Client: The target is a hydrolase, with this sequence: MLRVEDSVVVLIDVQGKLAELMHEKEQLYQQLKILLRGARVLEVPILWLEQYPQGLGPTVPEISALLEGLEPIDKTSFSACGAEQFQQALRDVDRSTVVVAGIEGHVCVYQTVQDLLVAGFSVEVVGDAVSSRTAANRRAGLERMERLGAGMVTVEMVLFEWLREAGTAAFKEISKLVR

The starting nanobody, numbered sequentially along its chain, is: QVQLVESGGGLVQAGGSLRLSCAVSGRTDDTRAMGWFRQAPGKEREFVATITWKRANPLYADSVKGRFTISRDTAKNMVFLQMNSLKIEDTALYYCAVHERYLVAAGLRASYYAYWGQGTQVTVSS

Consultant: Every structure and outcome here is a computed prediction, and none comes from a measurement.

Client: What does the first trial, binder Asn57 to Ile, do?

Consultant: Predicted binding is much weaker. In the starting design, Asn57 in CDR2 hydrogen bonds to the backbone of target Leu67 and Leu70 and rests against Glu68. With Ile, the binder has no reliable placement. Ile's side chain cannot form those bonds, which is the likely cause. The starting design remains the running best.

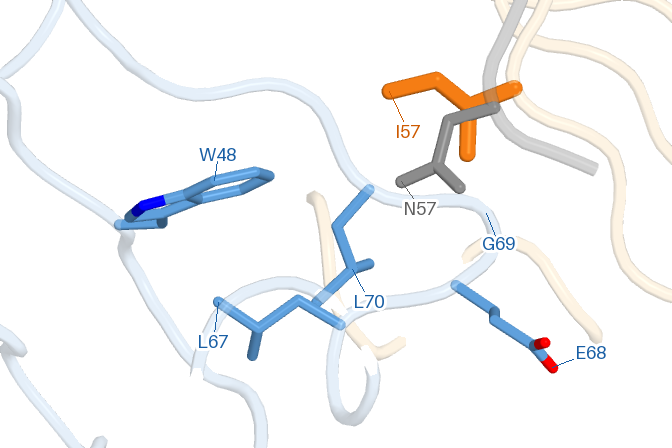
Binder Asn57 to Ile near target Leu67, Glu68 and Leu70, with the old side chain gray, the new one orange and target residues blue. In every panel, a dashed line is a polar contact in that particular model; the text goes by what most predictions agree on, which may be fewer bonds.

Client: What about binder Lys54 to Arg together with Asn57 to His?

Consultant: The modelled interaction gets far weaker. Lys54 in CDR2 has a backbone hydrogen bond with target Glu71, but after the swaps the complex is too uncertain to read contacts from. His may not reproduce the bonding geometry of Asn, though either swap could be responsible. Neither is kept.

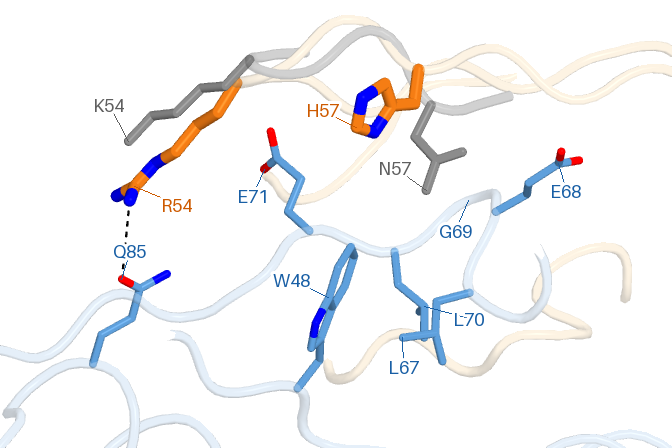
Binder Lys54 to Arg and Asn57 to His, with target Leu67, Leu70 and Glu71.

Client: How do binder Arg101 to Lys and Ala105 to Tyr fare in CDR3?

Consultant: Predicted binding is stronger, and both enter the running best. Lys101 settles against target Asp92, which Arg only grazes. Ala105 hardly reaches target Pro45 and Leu70, whereas Tyr lies against Arg40, Glu68 and Leu70 and hydrogen bonds to the Glu68 backbone. Binder Tyr102 also gains bonds to the backbone of target Trp48 and Glu71, and takes over contact with target Leu47 from binder Val104. The larger ring plausibly fills unused space, but the credit belongs to the pair.

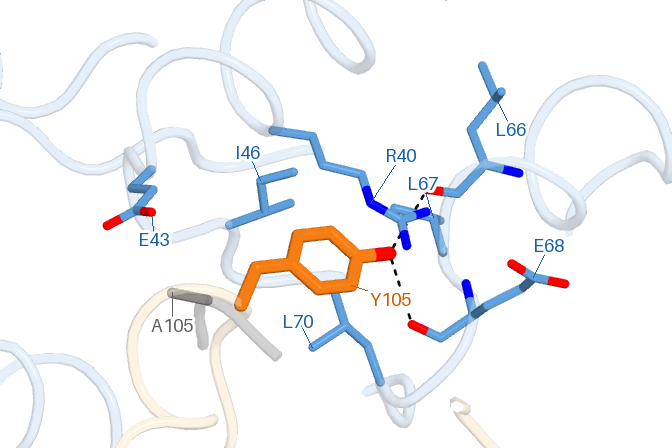
Binder Ala105 to Tyr, with target Arg40, Glu68 and Leu70.

Client: And binder Glu100 to Phe with Tyr105 to Asp?

Consultant: This pair makes predicted binding much weaker and is dropped. Position 100 has no lasting target contact either way. Asp105 gives up the ring's contacts with target Arg40 and Glu68, including the hydrogen bond, and only brushes Leu70. Losing bulk and adding negative charge near an acidic surface probably hurts, although Phe100 could also disturb the loop.

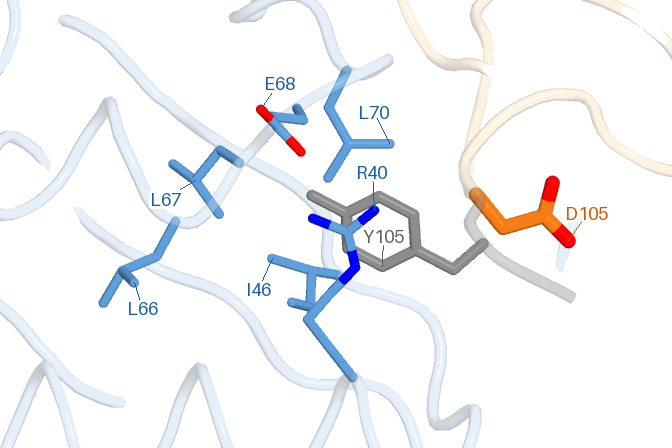
Binder Tyr105 to Asp, with target Arg40, Glu68 and Leu70.

Client: What happens with binder Tyr102 to Lys?

Consultant: The modelled interaction gets weaker, so Tyr stays. Here Tyr102 sits against target Leu47, Ile73 and Ala89, with hydrogen bonds involving Trp48, Glu71 and Asp92. Lys retains only the Ala89 contact. A flexible, charged chain seems a poor substitute for a ring on this partly hydrophobic patch.

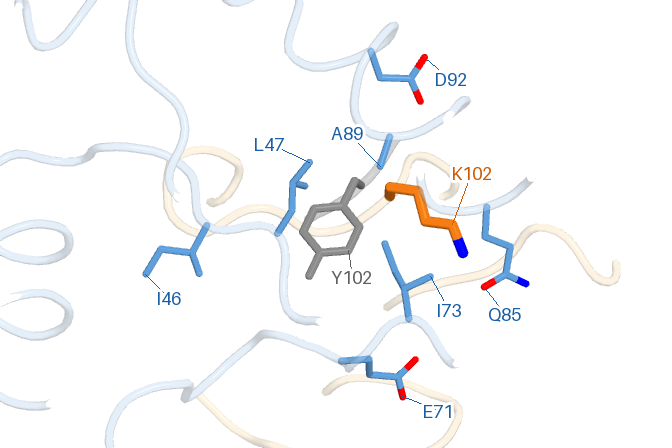
Binder Tyr102 to Lys, with target Leu47, Ile73 and Ala89.

Client: How does binder Leu59 to Lys in CDR2 compare?

Consultant: Predicted binding is far weaker than for the running best, which keeps Leu. Both side chains lean on target Glu68, and Lys even adds a salt bridge to it. However, its positive charge lands near target Arg40, and binder Tyr102 loses its bond to the backbone of target Trp48. Repulsion may outweigh the new bridge, so a charge needs judging against all its neighbours.

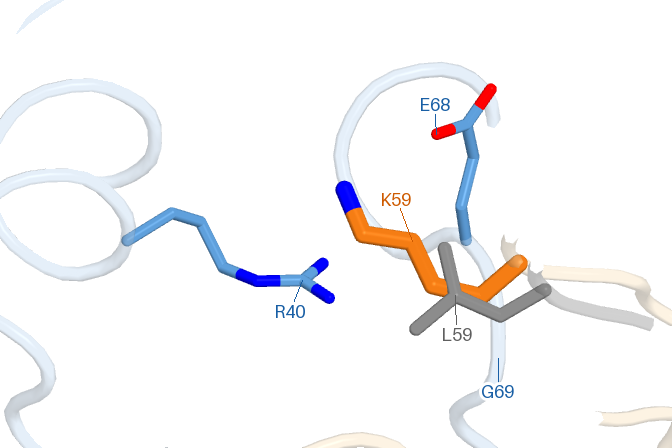
Binder Leu59 to Lys, with target Arg40, Glu68 and Gly69.

Client: What comes of binder Tyr105 to His plus Arg109 to Tyr?

Consultant: Together they give weaker predicted binding, and neither is carried forward. His105 contacts target Glu43 and Pro45 in place of Arg40, Glu68 and Leu70. At binder position 109, a salt bridge with target Glu43 becomes a hydrogen bond. Either the lost charge pairing or the smaller ring could account for the decline.

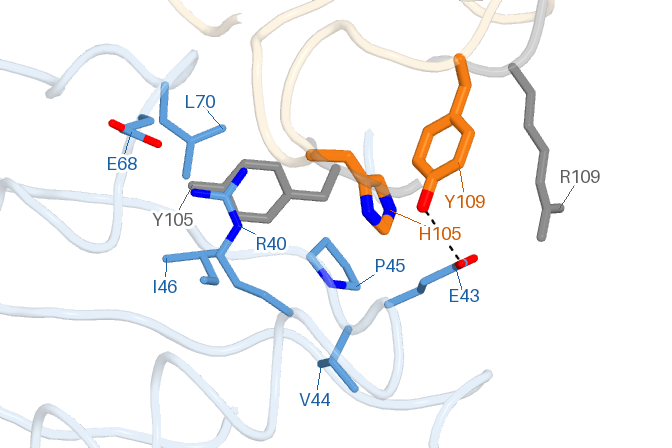
Binder Tyr105 to His and Arg109 to Tyr, with target Arg40, Glu43, Pro45 and Glu68.

Client: And binder Arg32 to Lys with Ala106 to Gly?

Consultant: The modelled interaction gets stronger, making this the running best. In CDR1, Arg32 skims target Glu71 and Gln85, and Lys skims only Glu71. Ala106 has no persistent contact, while Gly comes just within reach of target Arg40 and Glu68 through Leu70. Gly may let CDR3 settle closer, but such faint contacts explain little, and the two effects cannot be separated.

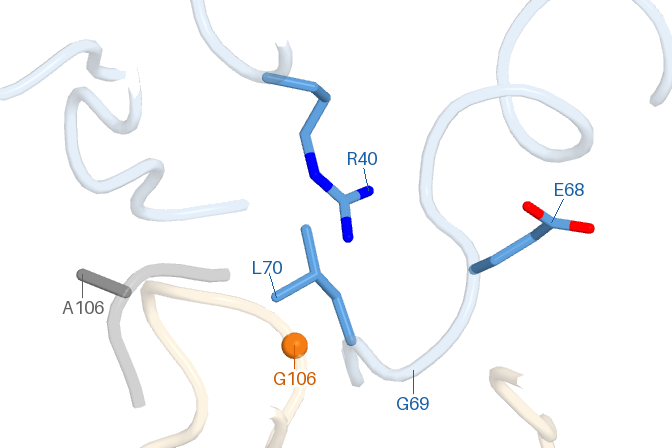
Binder Ala106 to Gly, with the old binder laid onto the new pose near target Arg40, Glu68, Gly69 and Leu70.

Client: What does binder His99 to Ala do?

Consultant: Predicted binding is stronger, and Ala99 is kept. Neither residue holds a contact with the target, so the effect is presumably indirect, perhaps through the shape of CDR3. Binder Thr52 gains a hydrogen bond to target Glu71, binder Tyr102 gains one to target Gln85, and binder Lys101 closes on target Asp92. Meanwhile, packing is lost between binder Tyr102 and target Ala89, and between binder Leu103 and target Leu70.

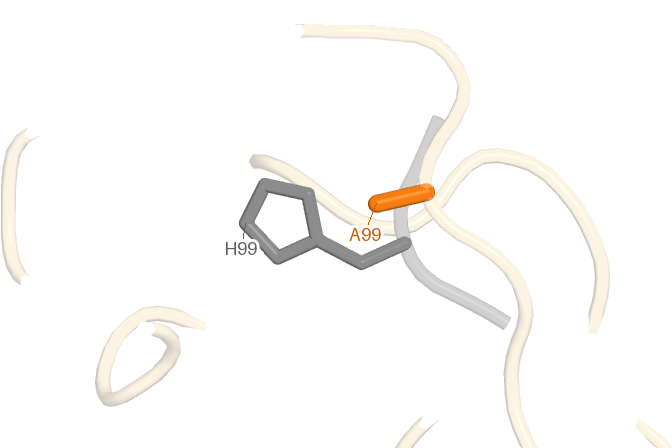
Binder His99 to Ala, with no target residue close enough to draw.

Client: How about binder Leu103 to Tyr?

Consultant: That swap makes the modelled interaction much weaker and is discarded. Leu103 lightly touches target Gly69 and Leu70, while Tyr presses on Gly69. Binder Tyr102 trades target Glu71 for Ala89 and Asp92, and binder Val104 loses its packing against target Ile46 and Leu47. The bigger ring may push its neighbours out of place.

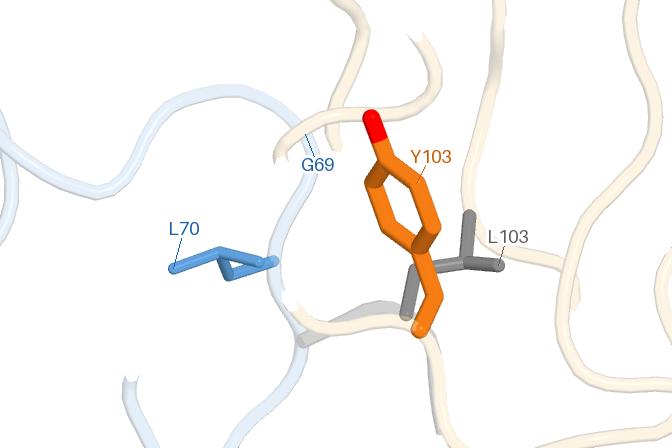
Binder Leu103 to Tyr, with target Gly69 and Leu70.

Client: What is the result for binder Tyr102 to Leu?

Consultant: Predicted binding is about the same, and the running best retains Tyr. The ring now lies against target Glu71, Ile73 and Gln85, with a hydrogen bond to Gln85. Leu preserves the Glu71 and Ile73 contacts without Gln85. Set beside the Lys result, this suggests that hydrophobic contact around Ile73 matters more than that hydrogen bond.

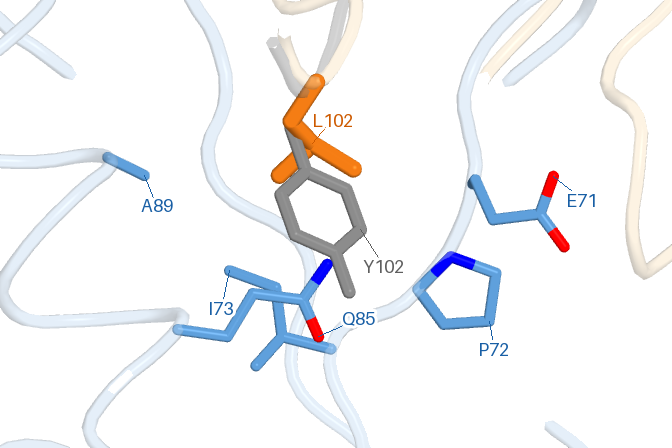
Binder Tyr102 to Leu, with target Glu71, Ile73 and Gln85.

Client: And binder Thr50 to Ile combined with Tyr102 to Asn?

Consultant: The modelled interaction gets weaker, so both are left behind. Ile50 in CDR2 meets target Gly69 more fully than Thr does. Asn102 contacts target Ala89 but loses Glu71, Ile73 and Gln85, and binder Val104 stops packing against target Ile46. This fits a preference for hydrophobic bulk at 102, though Ile50 may contribute.

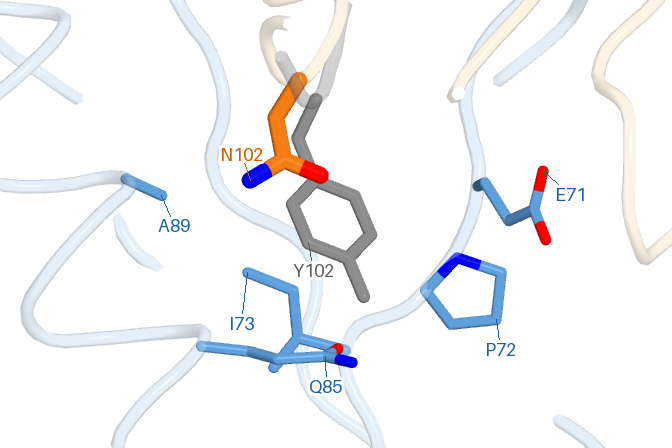
Binder Tyr102 to Asn, with target Glu71, Ile73, Gln85 and Ala89.

Client: Where does binder Ala56 to Pro lead?

Consultant: It leaves predicted binding essentially unchanged and is not adopted. Ala56 in CDR2 only grazes target Glu71, and Pro makes no stable contact. Binder Trp53 gains a backbone hydrogen bond with target Glu71, while binder Thr52 and Pro58 lose their bonds to target Glu71 and Gly69 respectively. The contacts do not make clear why those losses cost so little.

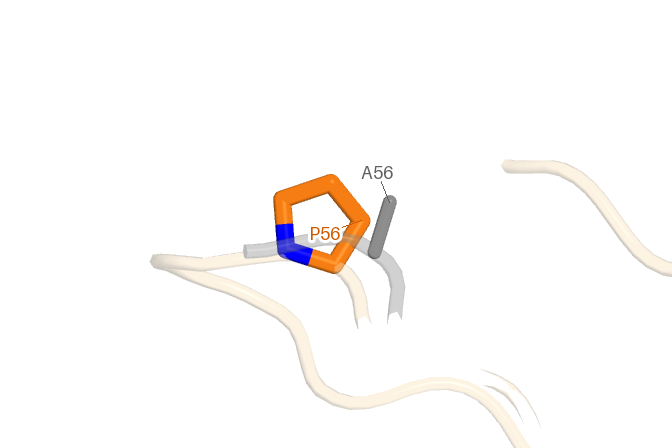
Binder Ala56 to Pro, with no target residue near enough to show.

Client: What about binder Tyr105 to Ser with Gly106 to Ala?

Consultant: Predicted binding is weaker, and the running best stands. By now Tyr105 rests on target Glu43 and Pro45 and hydrogen bonds to Arg95. Ser makes only glancing contacts with Glu43 through Pro45 and with Leu70. Ala106 loses the light touch of Gly around target Gly69. A large side chain at 105 again looks useful, but the swap at 106 clouds that inference.

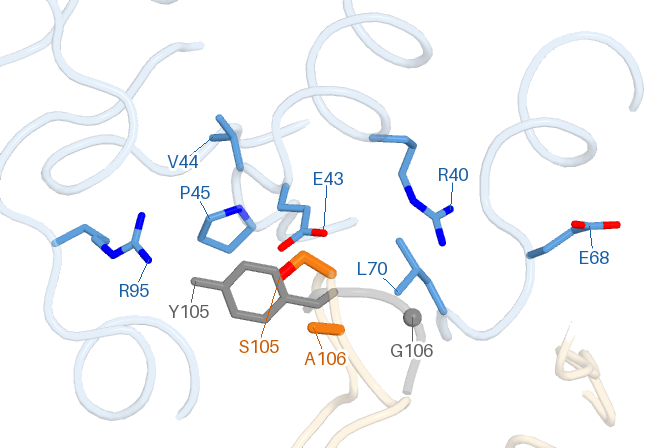
Binder Tyr105 to Ser and Gly106 to Ala, with target Glu43, Pro45, Leu70 and Arg95.

Client: How does binder Tyr112 to Glu turn out?

Consultant: The modelled interaction gets stronger, and Glu112 joins the running best. Tyr112 in CDR3 just brushes target Val93, while Glu has no sustained contact. Binder Val104, however, gains packing against Val93. Removing the ring may let it seat better; nothing in the contacts points to a role for the new charge.

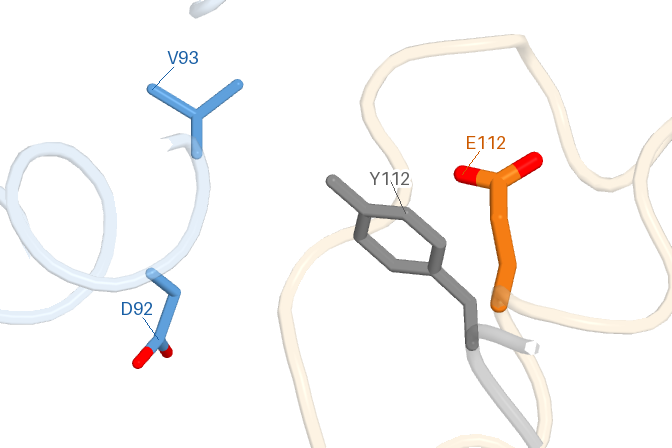
Binder Tyr112 to Glu, with target Asp92 and Val93.

Client: What follows from binder Thr52 to Ile?

Consultant: Predicted binding is much weaker, so Thr stays. Thr52 nestles against target Gly69, Leu70 and Glu71 and hydrogen bonds to Glu71. With Ile, no dependable bound arrangement emerges. Ile is larger and lacks the hydroxyl. Because the Pro56 variant loses that bond at little cost, crowding may be the bigger problem.

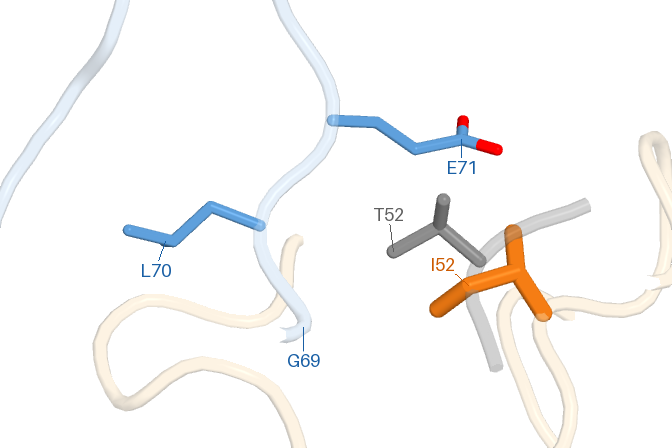
Binder Thr52 to Ile, with target Gly69, Leu70 and Glu71.

Client: And binder Arg55 to Asn with Asn57 to Asp?

Consultant: The modelled interaction gets far weaker, and both swaps are rejected. Arg55 forms salt bridges with target Glu50 and Asp74 and lies along Glu71 and Pro72, while binder Asn57 bonds to the target backbone. The variant cannot be placed with confidence. Removing a positive charge and adding a negative one probably suits this acidic surface badly, and Asp lacks the hydrogen bond donor of Asn, but neither swap is isolated.

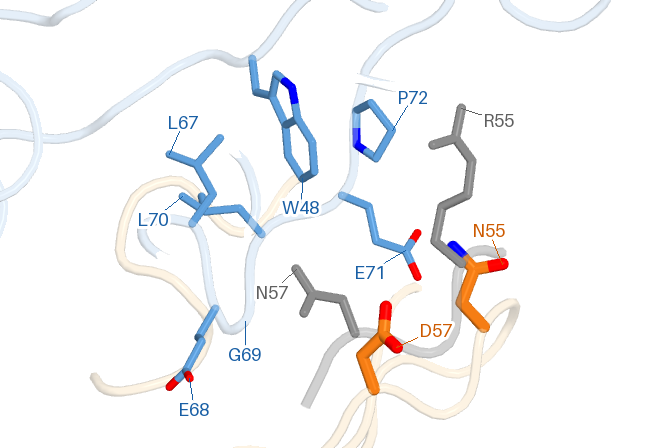
Binder Arg55 to Asn and Asn57 to Asp, with target Leu67, Leu70, Glu71 and Pro72.

Client: Which design is best overall?

Consultant: It carries Arg32 to Lys, His99 to Ala, Arg101 to Lys, Ala105 to Tyr, Ala106 to Gly and Tyr112 to Glu. Predicted binding is much stronger than at the start, and the interface is modelled with confidence. Its sequence is: QVQLVESGGGLVQAGGSLRLSCAVSGRTDDTKAMGWFRQAPGKEREFVATITWKRANPLYADSVKGRFTISRDTAKNMVFLQMNSLKIEDTALYYCAVAEKYLVYGGLRASEYAYWGQGTQVTVSS

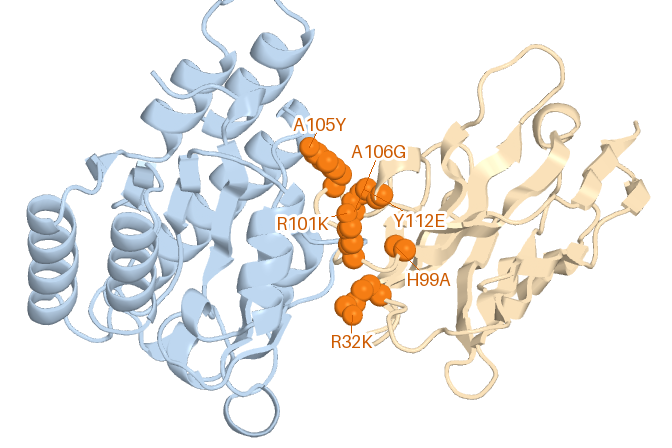
The whole final complex, with the target pale blue, the binder pale orange and side chains that differ from the start as orange spheres.

Client: So what does this target want from a binder?

Consultant: The predictions favor a CDR2 that closely follows the target from Leu67 to Pro72. On the binder, that means small, polar Thr52, an Asn57 amide bonding to the target backbone, and uncharged Leu59. Positive Lys54 and Arg55 face target Asp74, with Arg55 also reaching Glu50.

In CDR3, they favor hydrophobic Val104 against target Pro45, Ile46, Leu47 and Val93, though that rests on contacts alone. Binder position 102 takes Tyr or Leu beside target Ile73. Paired swaps suggest a large aromatic side chain at 105, Gly at 106 and a positive Arg109 facing target Glu43. Ala99 and Glu112 help without steady contacts of their own, so positions beside the interface deserve attention too.

The predictions disfavor Ile at binder positions 52 or 57, Lys at 59 or 102, and Tyr at 103. Less certainly, they also argue against other replacements for Asn57, smaller side chains at 105, and removing the positive charges that meet the target's acidic residues.